# Fitting a helical minibinder to an MD-2-related lipid-recognition protein

The starting design is an 82-residue minibinder that rests two of its three helices against an MD-2-related lipid-recognition domain-containing protein from Noctuidae. All structures and binding changes here are computed, not measured.

Target: MYRFVLFCALVALVKANTTQVSQCVNHNGALPANTHIEGCTTPPCALPQLQDAVIHLDFQAPRAIQSMRTLATAYLGFIPVPYDLGEKSQTCNFLSNASCPVSANQSLQYTLRMPIEPFFPVGIQVNIEFRVVDENNGALVCLRVPIRIAPPVVA

Starting design: GGRSSEEFYRFFRRELREVMVLYFRWMMNYIRRGRLNRREKRRLLRQFLRFRENFYELSGNDPEFIRRLRRMYRRFRRALRA

The two are predicted to dock like this:
Amino acid sequence: MYRFVLFCALVALVKANTTQVSQCVNHNGALPANTHIEGCTTPPCALPQLQDAVIHLDFQAPRAIQSMRTLATAYLGFIPVPYDLGEKSQTCNFLSNASCPVSANQSLQYTLRMPIEPFFPVGIQVNIEFRVVDENNGALVCLRVPIRIAPPVVA
Amino acid sequence: GGRSSEEFYRFFRRELREVMVLYFRWMMNYIRRGRLNRREKRRLLRQFLRFRENFYELSGNDPEFIRRLRRMYRRFRRALRA
């Protein structure tokens, strides 16, 4: 019994639907309650060219929120380069369990389908920072994760 | 004293330039390899303009960076037309 309890606790700490991500350094915002980048448990996350990366974020609204935007930044070393998400930056359109406006303490399930920039060469590794901000650019969540651009998956 | 700050500033400025050149090279290589349609060219132009604005800002509008980014823009536009 005692040995089985320790084993179950260790397995529970490593969830198959969880990606190990880091807190942002230069920005406010808590880590999401859960982050899952499909195909990735332990970074660097291999993200194939020519297909979207699928990122799932679970978090609670820390306050009432009218609207949300997602800002992505690619860090090349310590130099920030904005990563254009286009229409995918409109976070409220990609909540699976809610619509904006949302209430304080409401649990949110957010899926970002992030296109991989076609000009990023295969084999480069960058730290991607994802920030979700409210209508006043107030921080909601923030995370960083190393990614590596993988070859495209060919049919 | 001030020597440590100057050394960090020179290091930062060098890294900024290297990343700027690398990122620009990635975009140029993509143009040269691909046969981009009009929509793809417009998208890449928007990305270049954001890249340029970013590096103006990070450099504090340093004249060297402004001159390099102007030359990069001319090369970029020429490559898109080819």

Helix 1 covers a hydrophobic surface running from the target's L76, F78, I79 and V81 to the loop carrying F119 and F120. Helix 2 follows the target's P80–P82 strand and meets two acids, D84 and E117. Throughout, residues named from 76 upward are the target's, and lower numbers are the binder's.

## Mutant 1: F11N, Y23M, L58K

The F11N, Y23M, L58K variant, modelled with the target, is seemingly a weaker binder than the start, which remains the working design. M23 keeps the tyrosine's contacts with L76 and F119 but loses V81 and F120. N11 only grazes F78, and although K58 still meets P80, the unedited F55 leaves I79 and V81. Thinner hydrophobic coverage is a plausible cause.

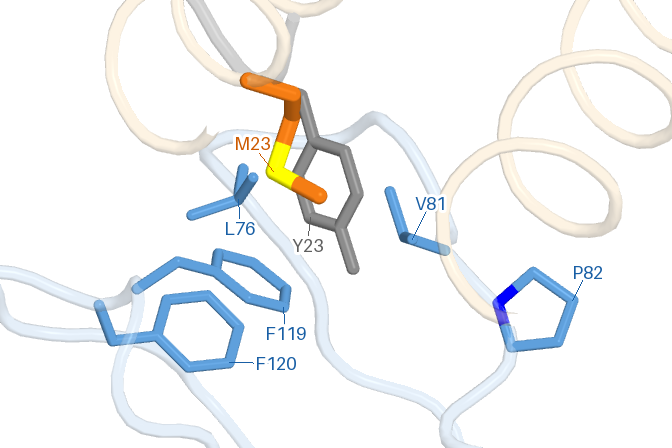
Y23M beside L76, V81, F119 and F120, with the old side chain gray, the new one orange and target residues blue. In every panel, a dashed line is a polar contact in that particular model; some don't hold up in repeat predictions, and the text doesn't count them.

## Mutant 2: L44V, R50M, F55N

Together, L44V, R50M and F55N seem to do little to predicted binding, and are not kept. The shorter V44 hardly reaches F119, and N55 gives up I79 and V81. M50 trades a salt bridge with D84 for packing against P82 and D84. The binder's R43 and R46 now engage D84, perhaps offsetting the losses.

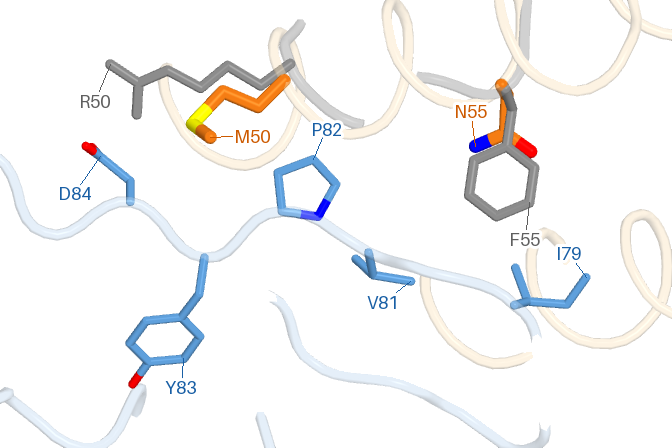
R50M and F55N near target I79, V81, P82 and D84.

## Mutant 3: Y23R, L44A, R50K

With Y23R, L44A and R50K, predicted affinity falls far below the working design's. No reliable binding arrangement emerges, so the new contacts are unknown. Y23 and L44 both cover F119 in the working design, and charging one while shortening the other probably suits that greasy surface poorly.

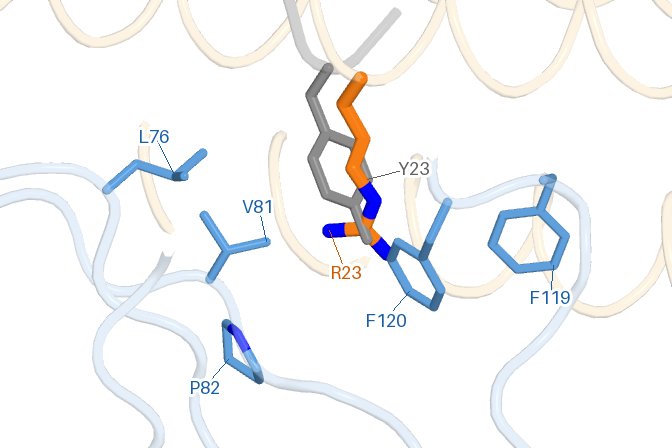
Y23R among target L76, V81, F119 and F120.

## Mutant 4: F11L, Y23N, M27Y

It would seem that F11L, Y23N and M27Y leave predicted affinity much lower. The binder's placement becomes uncertain. Two aromatic rings are removed from hydrophobic contacts, and a rigid tyrosine may not fit where flexible M27 lies against F119, but these effects cannot be separated.

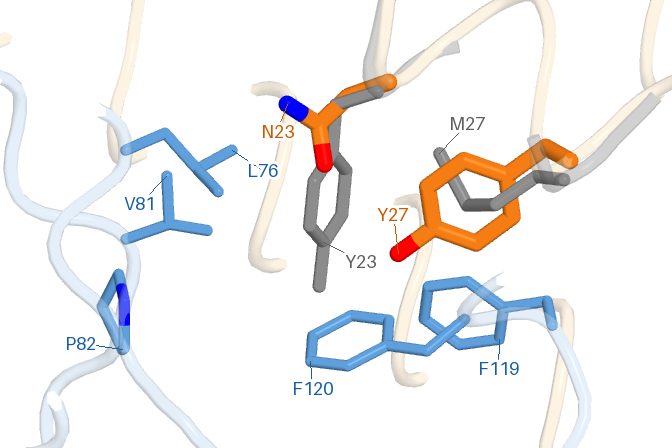
Y23N and M27Y overlaid on the working design's pose, near target L76, V81 and F119.

## Mutant 5: W26I, Q47R, R50Y

The W26I, Q47R, R50Y variant models as a far weaker binder, without a dependable pose. W26 spans L76, F119, F120, P121 and I124, an area isoleucine is probably too small to cover. The other edits replace the side chains that hydrogen-bond to E117 and pair with D84, which may add to the damage.

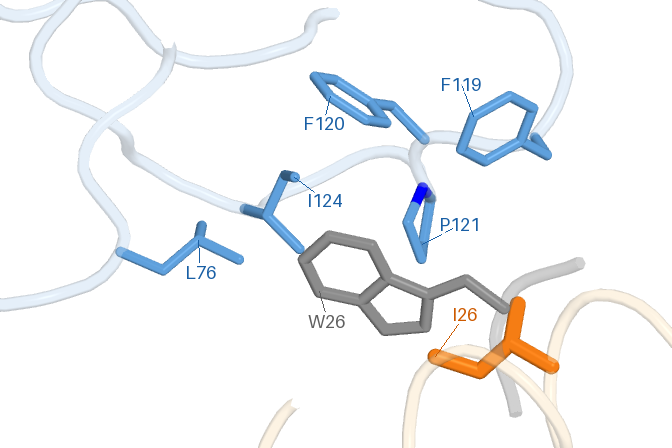
W26I superimposed on the working design's pose, with target L76, F119, F120, P121 and I124.

## Mutant 6: F11L, L16F, R43M

The F11L, L16F and R43M edits seem to hurt predicted binding badly. M43 rests on P118 but cannot make arginine's salt bridge with E117. L11 only brushes F78, F16 retains I79, and Y23 loses L76. R46 gains a bridge to D84, evidently not enough to compensate. The missing charge pair at E117 is a reasonable suspect, though it is not isolated.

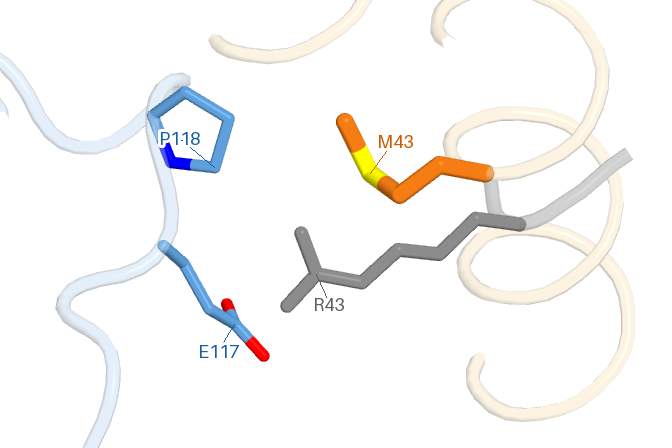
R43M next to target E117 and P118.

## Mutant 7: S4T, Y23V, Q47N

The predicted affinity conferred by S4T, Y23V and Q47N roughly equals that of the working design, which stays. Position 4 is off the interface. V23 barely reaches L76 and F119, while N47 keeps the hydrogen bond to E117 and adds packing against E117 and F119. The ring at 23 therefore looks dispensable here, possibly because N47 compensates.

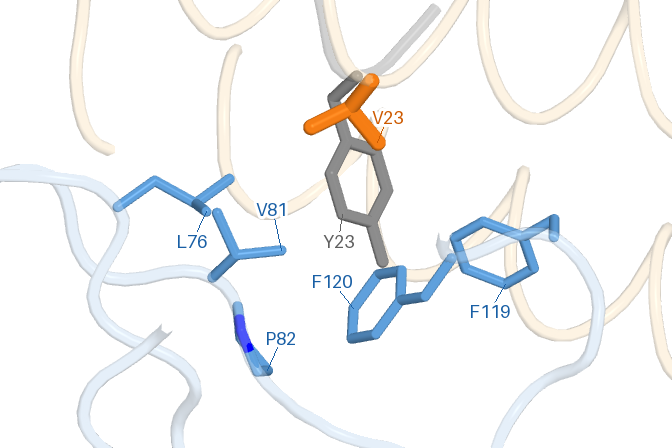
Y23V facing target L76, V81, F119 and F120.

## Mutant 8: F11N, M27Q, R50L

F11N, M27Q and R50L appear to leave computed affinity about where it was, and are not adopted. N11 lets go of F78, but E15 gains a hydrogen bond to that residue's backbone, and Q27 still lies against F119. L50 touches D84 while R46 takes over the salt bridge, suggesting that position 50 need not supply the charge.

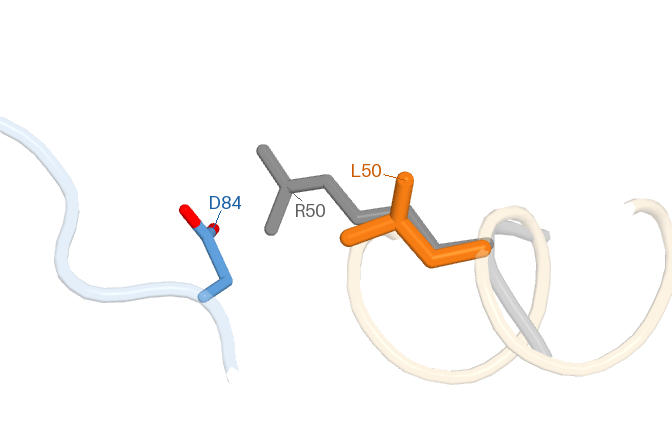
R50L alongside target D84.

## Mutant 9: W26E, R50F, N54G

Modelled with the target, the W26E, R50F, N54G variant looks much weaker and cannot be placed with confidence. Glutamate puts a charge where tryptophan covers a broad nonpolar patch. Glycine removes N54's hydrogen bond to the P80 backbone and may loosen the helix. As in mutant 5, replacing W26 accompanies a large loss, though other edits come with it.

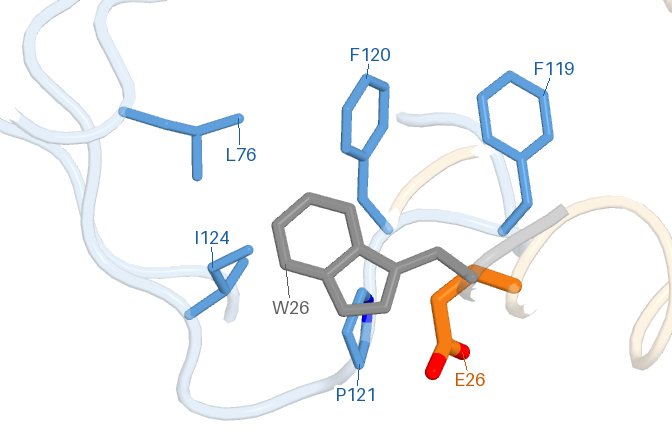
W26E with target L76, F119, F120, P121 and I124.

## Mutant 10: Y30L, N54W, L58G

Combining Y30L, N54W and L58G is predicted to hurt greatly, and leaves no trustworthy complex to inspect. The original residues hold both ends of the site, with Y30 on P118 and F119, and N54 and L58 on P80. Disturbing both ends, with a helix-weakening glycine included, may be too much.

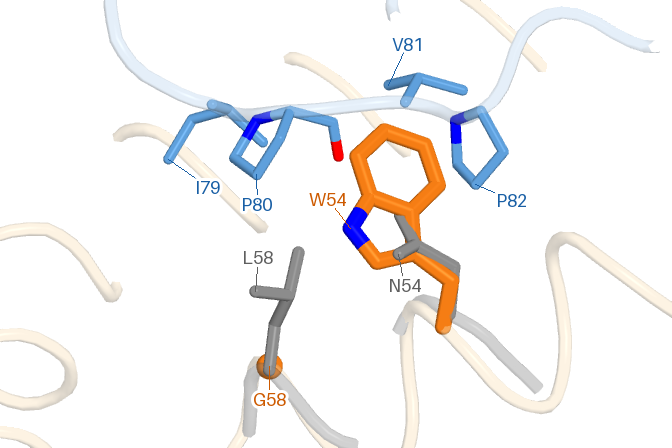
N54W and L58G laid over the working design's pose, along target I79 to P82.

## Mutant 11: V19P, L44D, N54Q

The affinity expected from V19P, L44D and N54Q trails the working design's by a wide margin. With the pose unresolved, only chemistry offers clues. Proline could distort helix 1 where V19 meets L76 and I79, and aspartate brings a negative charge to a position facing hydrophobic F119.

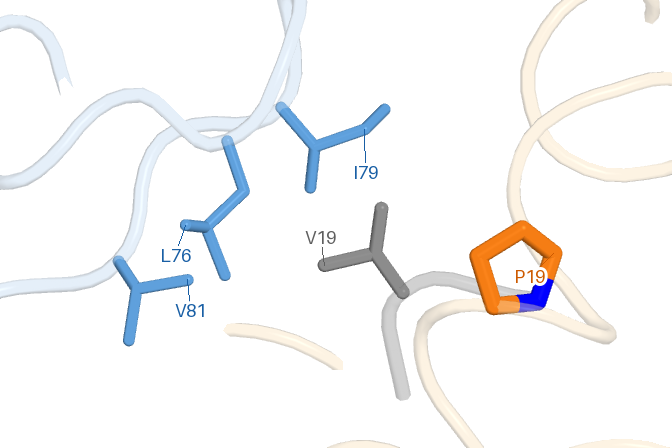
V19P overlaid on the working design's pose, near target L76, I79 and V81.

## Mutant 12: E15S, L16R, Y23W

It would seem that E15S, L16R and Y23W leave modelled affinity far lower, with no clear binding mode. Arginine is presumably a poor substitute for L16 against nonpolar I79. Serine also offers F78 less surface than E15 does, and tryptophan might crowd the space around position 23.

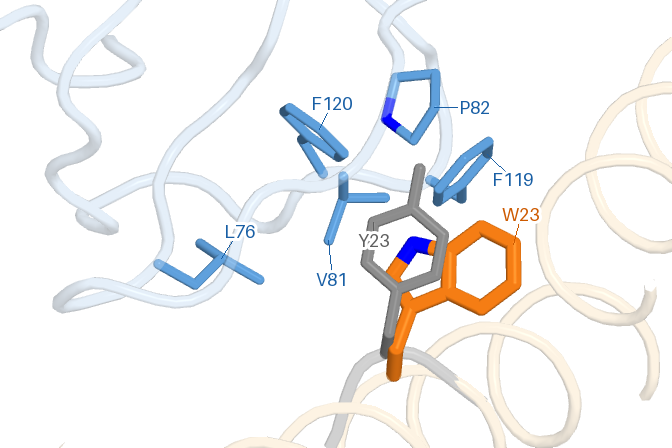
Y23W placed on the working design's pose, among target L76, V81, F119 and F120.

## Mutant 13: G2P, R3L, R33G

The G2P, R3L, R33G variant is seemingly no different as a binder when modelled, and is set aside. None of these positions holds a lasting contact with the target before or after editing, which fits the result.

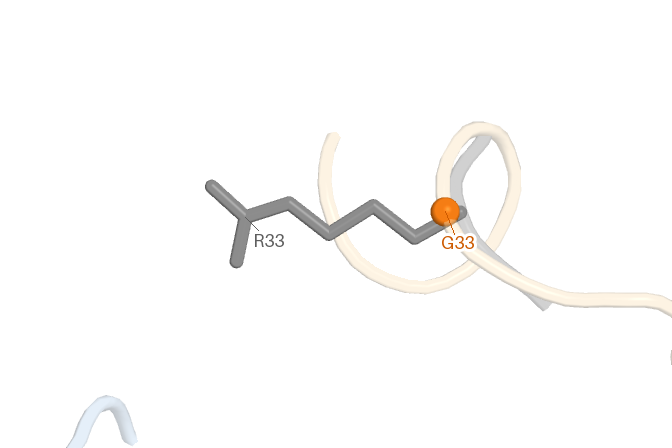
R33G, with no target residue near enough to draw.

## Mutant 14: R50M, Y56L, M72H

R50M, Y56L and M72H seem to do essentially nothing to predicted binding, so the working design is unchanged. M50 stays against D84 without the salt bridge, and Q47 adds packing against E117. Positions 56 and 72 are off the interface in both versions. Again, the charge at 50 looks expendable.

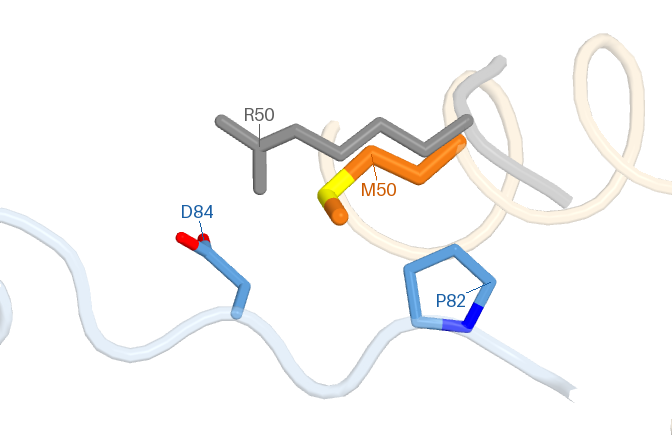
R50M beside target P82 and D84.

## Mutant 15: F11L, V19R, Y30N

The predicted affinity conferred by F11L, V19R and Y30N lags far behind the working design's, and no convincing pose is found. A long, charged arginine probably fits poorly where compact V19 meets L76 and I79. The other edits remove the rings covering F78, P118 and F119.

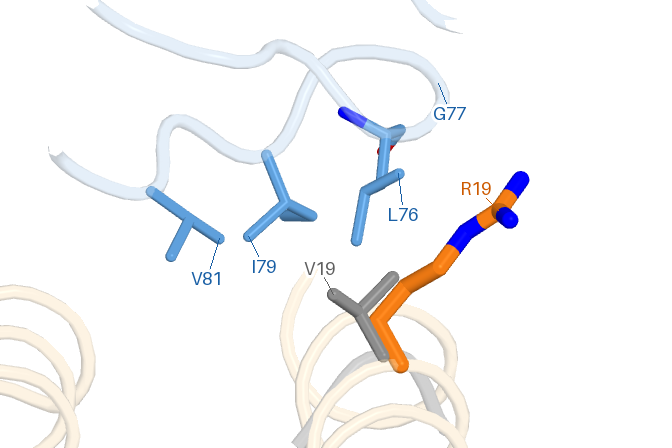
V19R superimposed on the working design's pose, near target L76, G77, I79 and V81.

## Mutant 16: Q47N, R50M, Y56L

It would seem that Q47N, R50M and Y56L leave predicted affinity higher, and all three enter the working design. N47 keeps the hydrogen bond to E117 and adds contact with F119. M50 lies across P82 and D84, while L56 stays off the interface. R43 and R46 both form salt bridges with D84 in place of R50, and R43 also hydrogen-bonds to its backbone.

Removing the charge at 50 may let these arginines gather around the acid. Each edit has already appeared in a mutant with no predicted gain, so the benefit may depend on the combination.

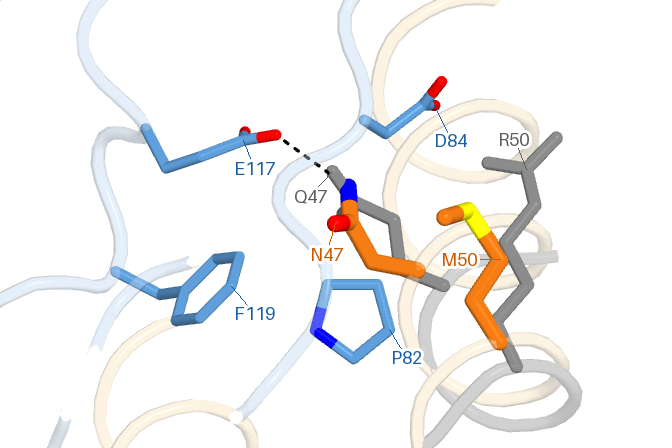
Q47N and R50M with target P82, D84, E117 and F119.

## Mutant 17: L44V, N54K, F55N

The L44V, N54K, F55N variant, modelled with the target, is seemingly a stronger binder than mutant 16 and becomes the working design. K54 gives up asparagine's hydrogen bond to the P80 backbone and lies against P80 and P82. N55 now supplies that bond, in place of phenylalanine's packing on I79 and V81. The unedited F51 settles onto V81 and P82, and N47 bonds to the D84 backbone.

Meanwhile, V44 leaves F119, F12 and E15 leave F78, and Y23 leaves L76. A closer fit of helix 2 along the strand plausibly outweighs these losses. L44V and F55N bring no net gain in mutant 2, so they may need K54 or the updated background.

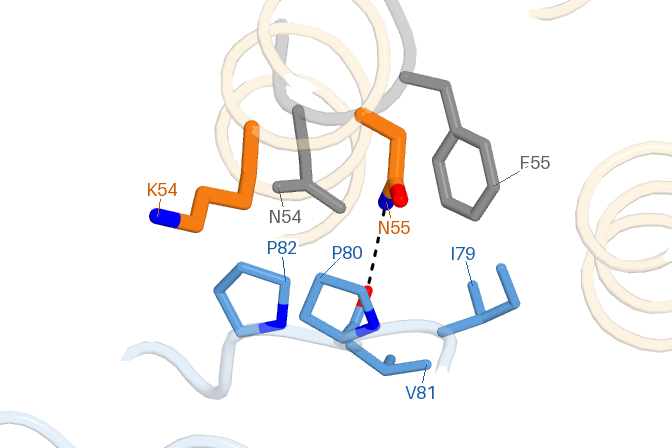
N54K and F55N along target I79, P80, V81 and P82.

## Mutant 18: E15D, V19Y, R46M

E15D, V19Y and R46M seem to hurt predicted binding severely, and are discarded. M46 loses the salt bridge with D84, and R43's bridge to that acid goes too. The shorter D15 only skims F78 and I79. Y19 still meets L76 and I79, but its bulk may displace helix 1, since F11 leaves F78 and F12 shifts from I79 to F78. Either disturbance could contribute.

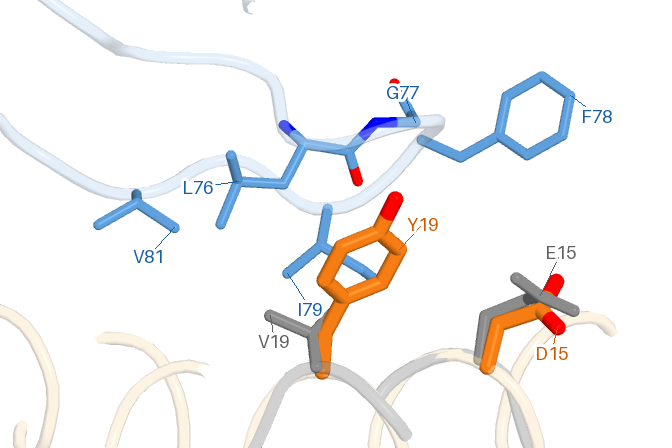
V19Y and E15D near target L76, F78, I79 and V81.

## What this target wants from a binder

The best design overall is mutant 17, carrying L44V, Q47N, R50M, N54K, F55N and Y56L. It is predicted to bind far better than the start, with a confidently modelled interface.

Final design: GGRSSEEFYRFFRRELREVMVLYFRWMMNYIRRGRLNRREKRRVLRNFLMFREKNLELSGNDPEFIRRLRRMYRRFRRALRA

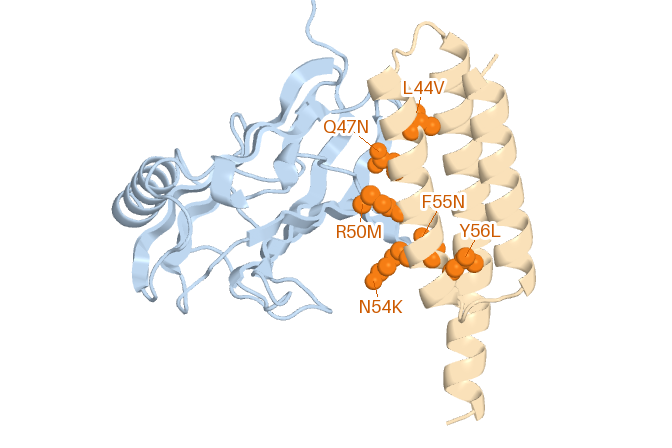
The final complex, with the target pale blue, the binder pale orange and side chains that differ from the start as orange spheres.

On helix 1, the predictions favor broad hydrophobic coverage: W26 across L76, F120, P121 and I124, Y30 on P118 and F119, and the aliphatic L16 and V19 against I79. Positions 11, 23 and 27 tolerate some substitutions, depending on their company. Because edits always come in groups, these individual roles are inferences.

On helix 2, they favor arginines at 43 and 46 to pair with D84, with R43 also reaching E117. Asparagines at 47 and 55 hydrogen-bond to the target's backbone at D84 and P80. Around them, uncharged M50 and F51, the long chain of K54 and L58 cover the P80–D84 stretch.

The predictions disfavor combinations that put charge on the nonpolar contacts at 16, 19, 23, 26 or 44, shrink W26 or Y30, or remove R43 or R46. Bulky residues at 19, and proline or glycine within the contacting stretches of helix, also look best avoided.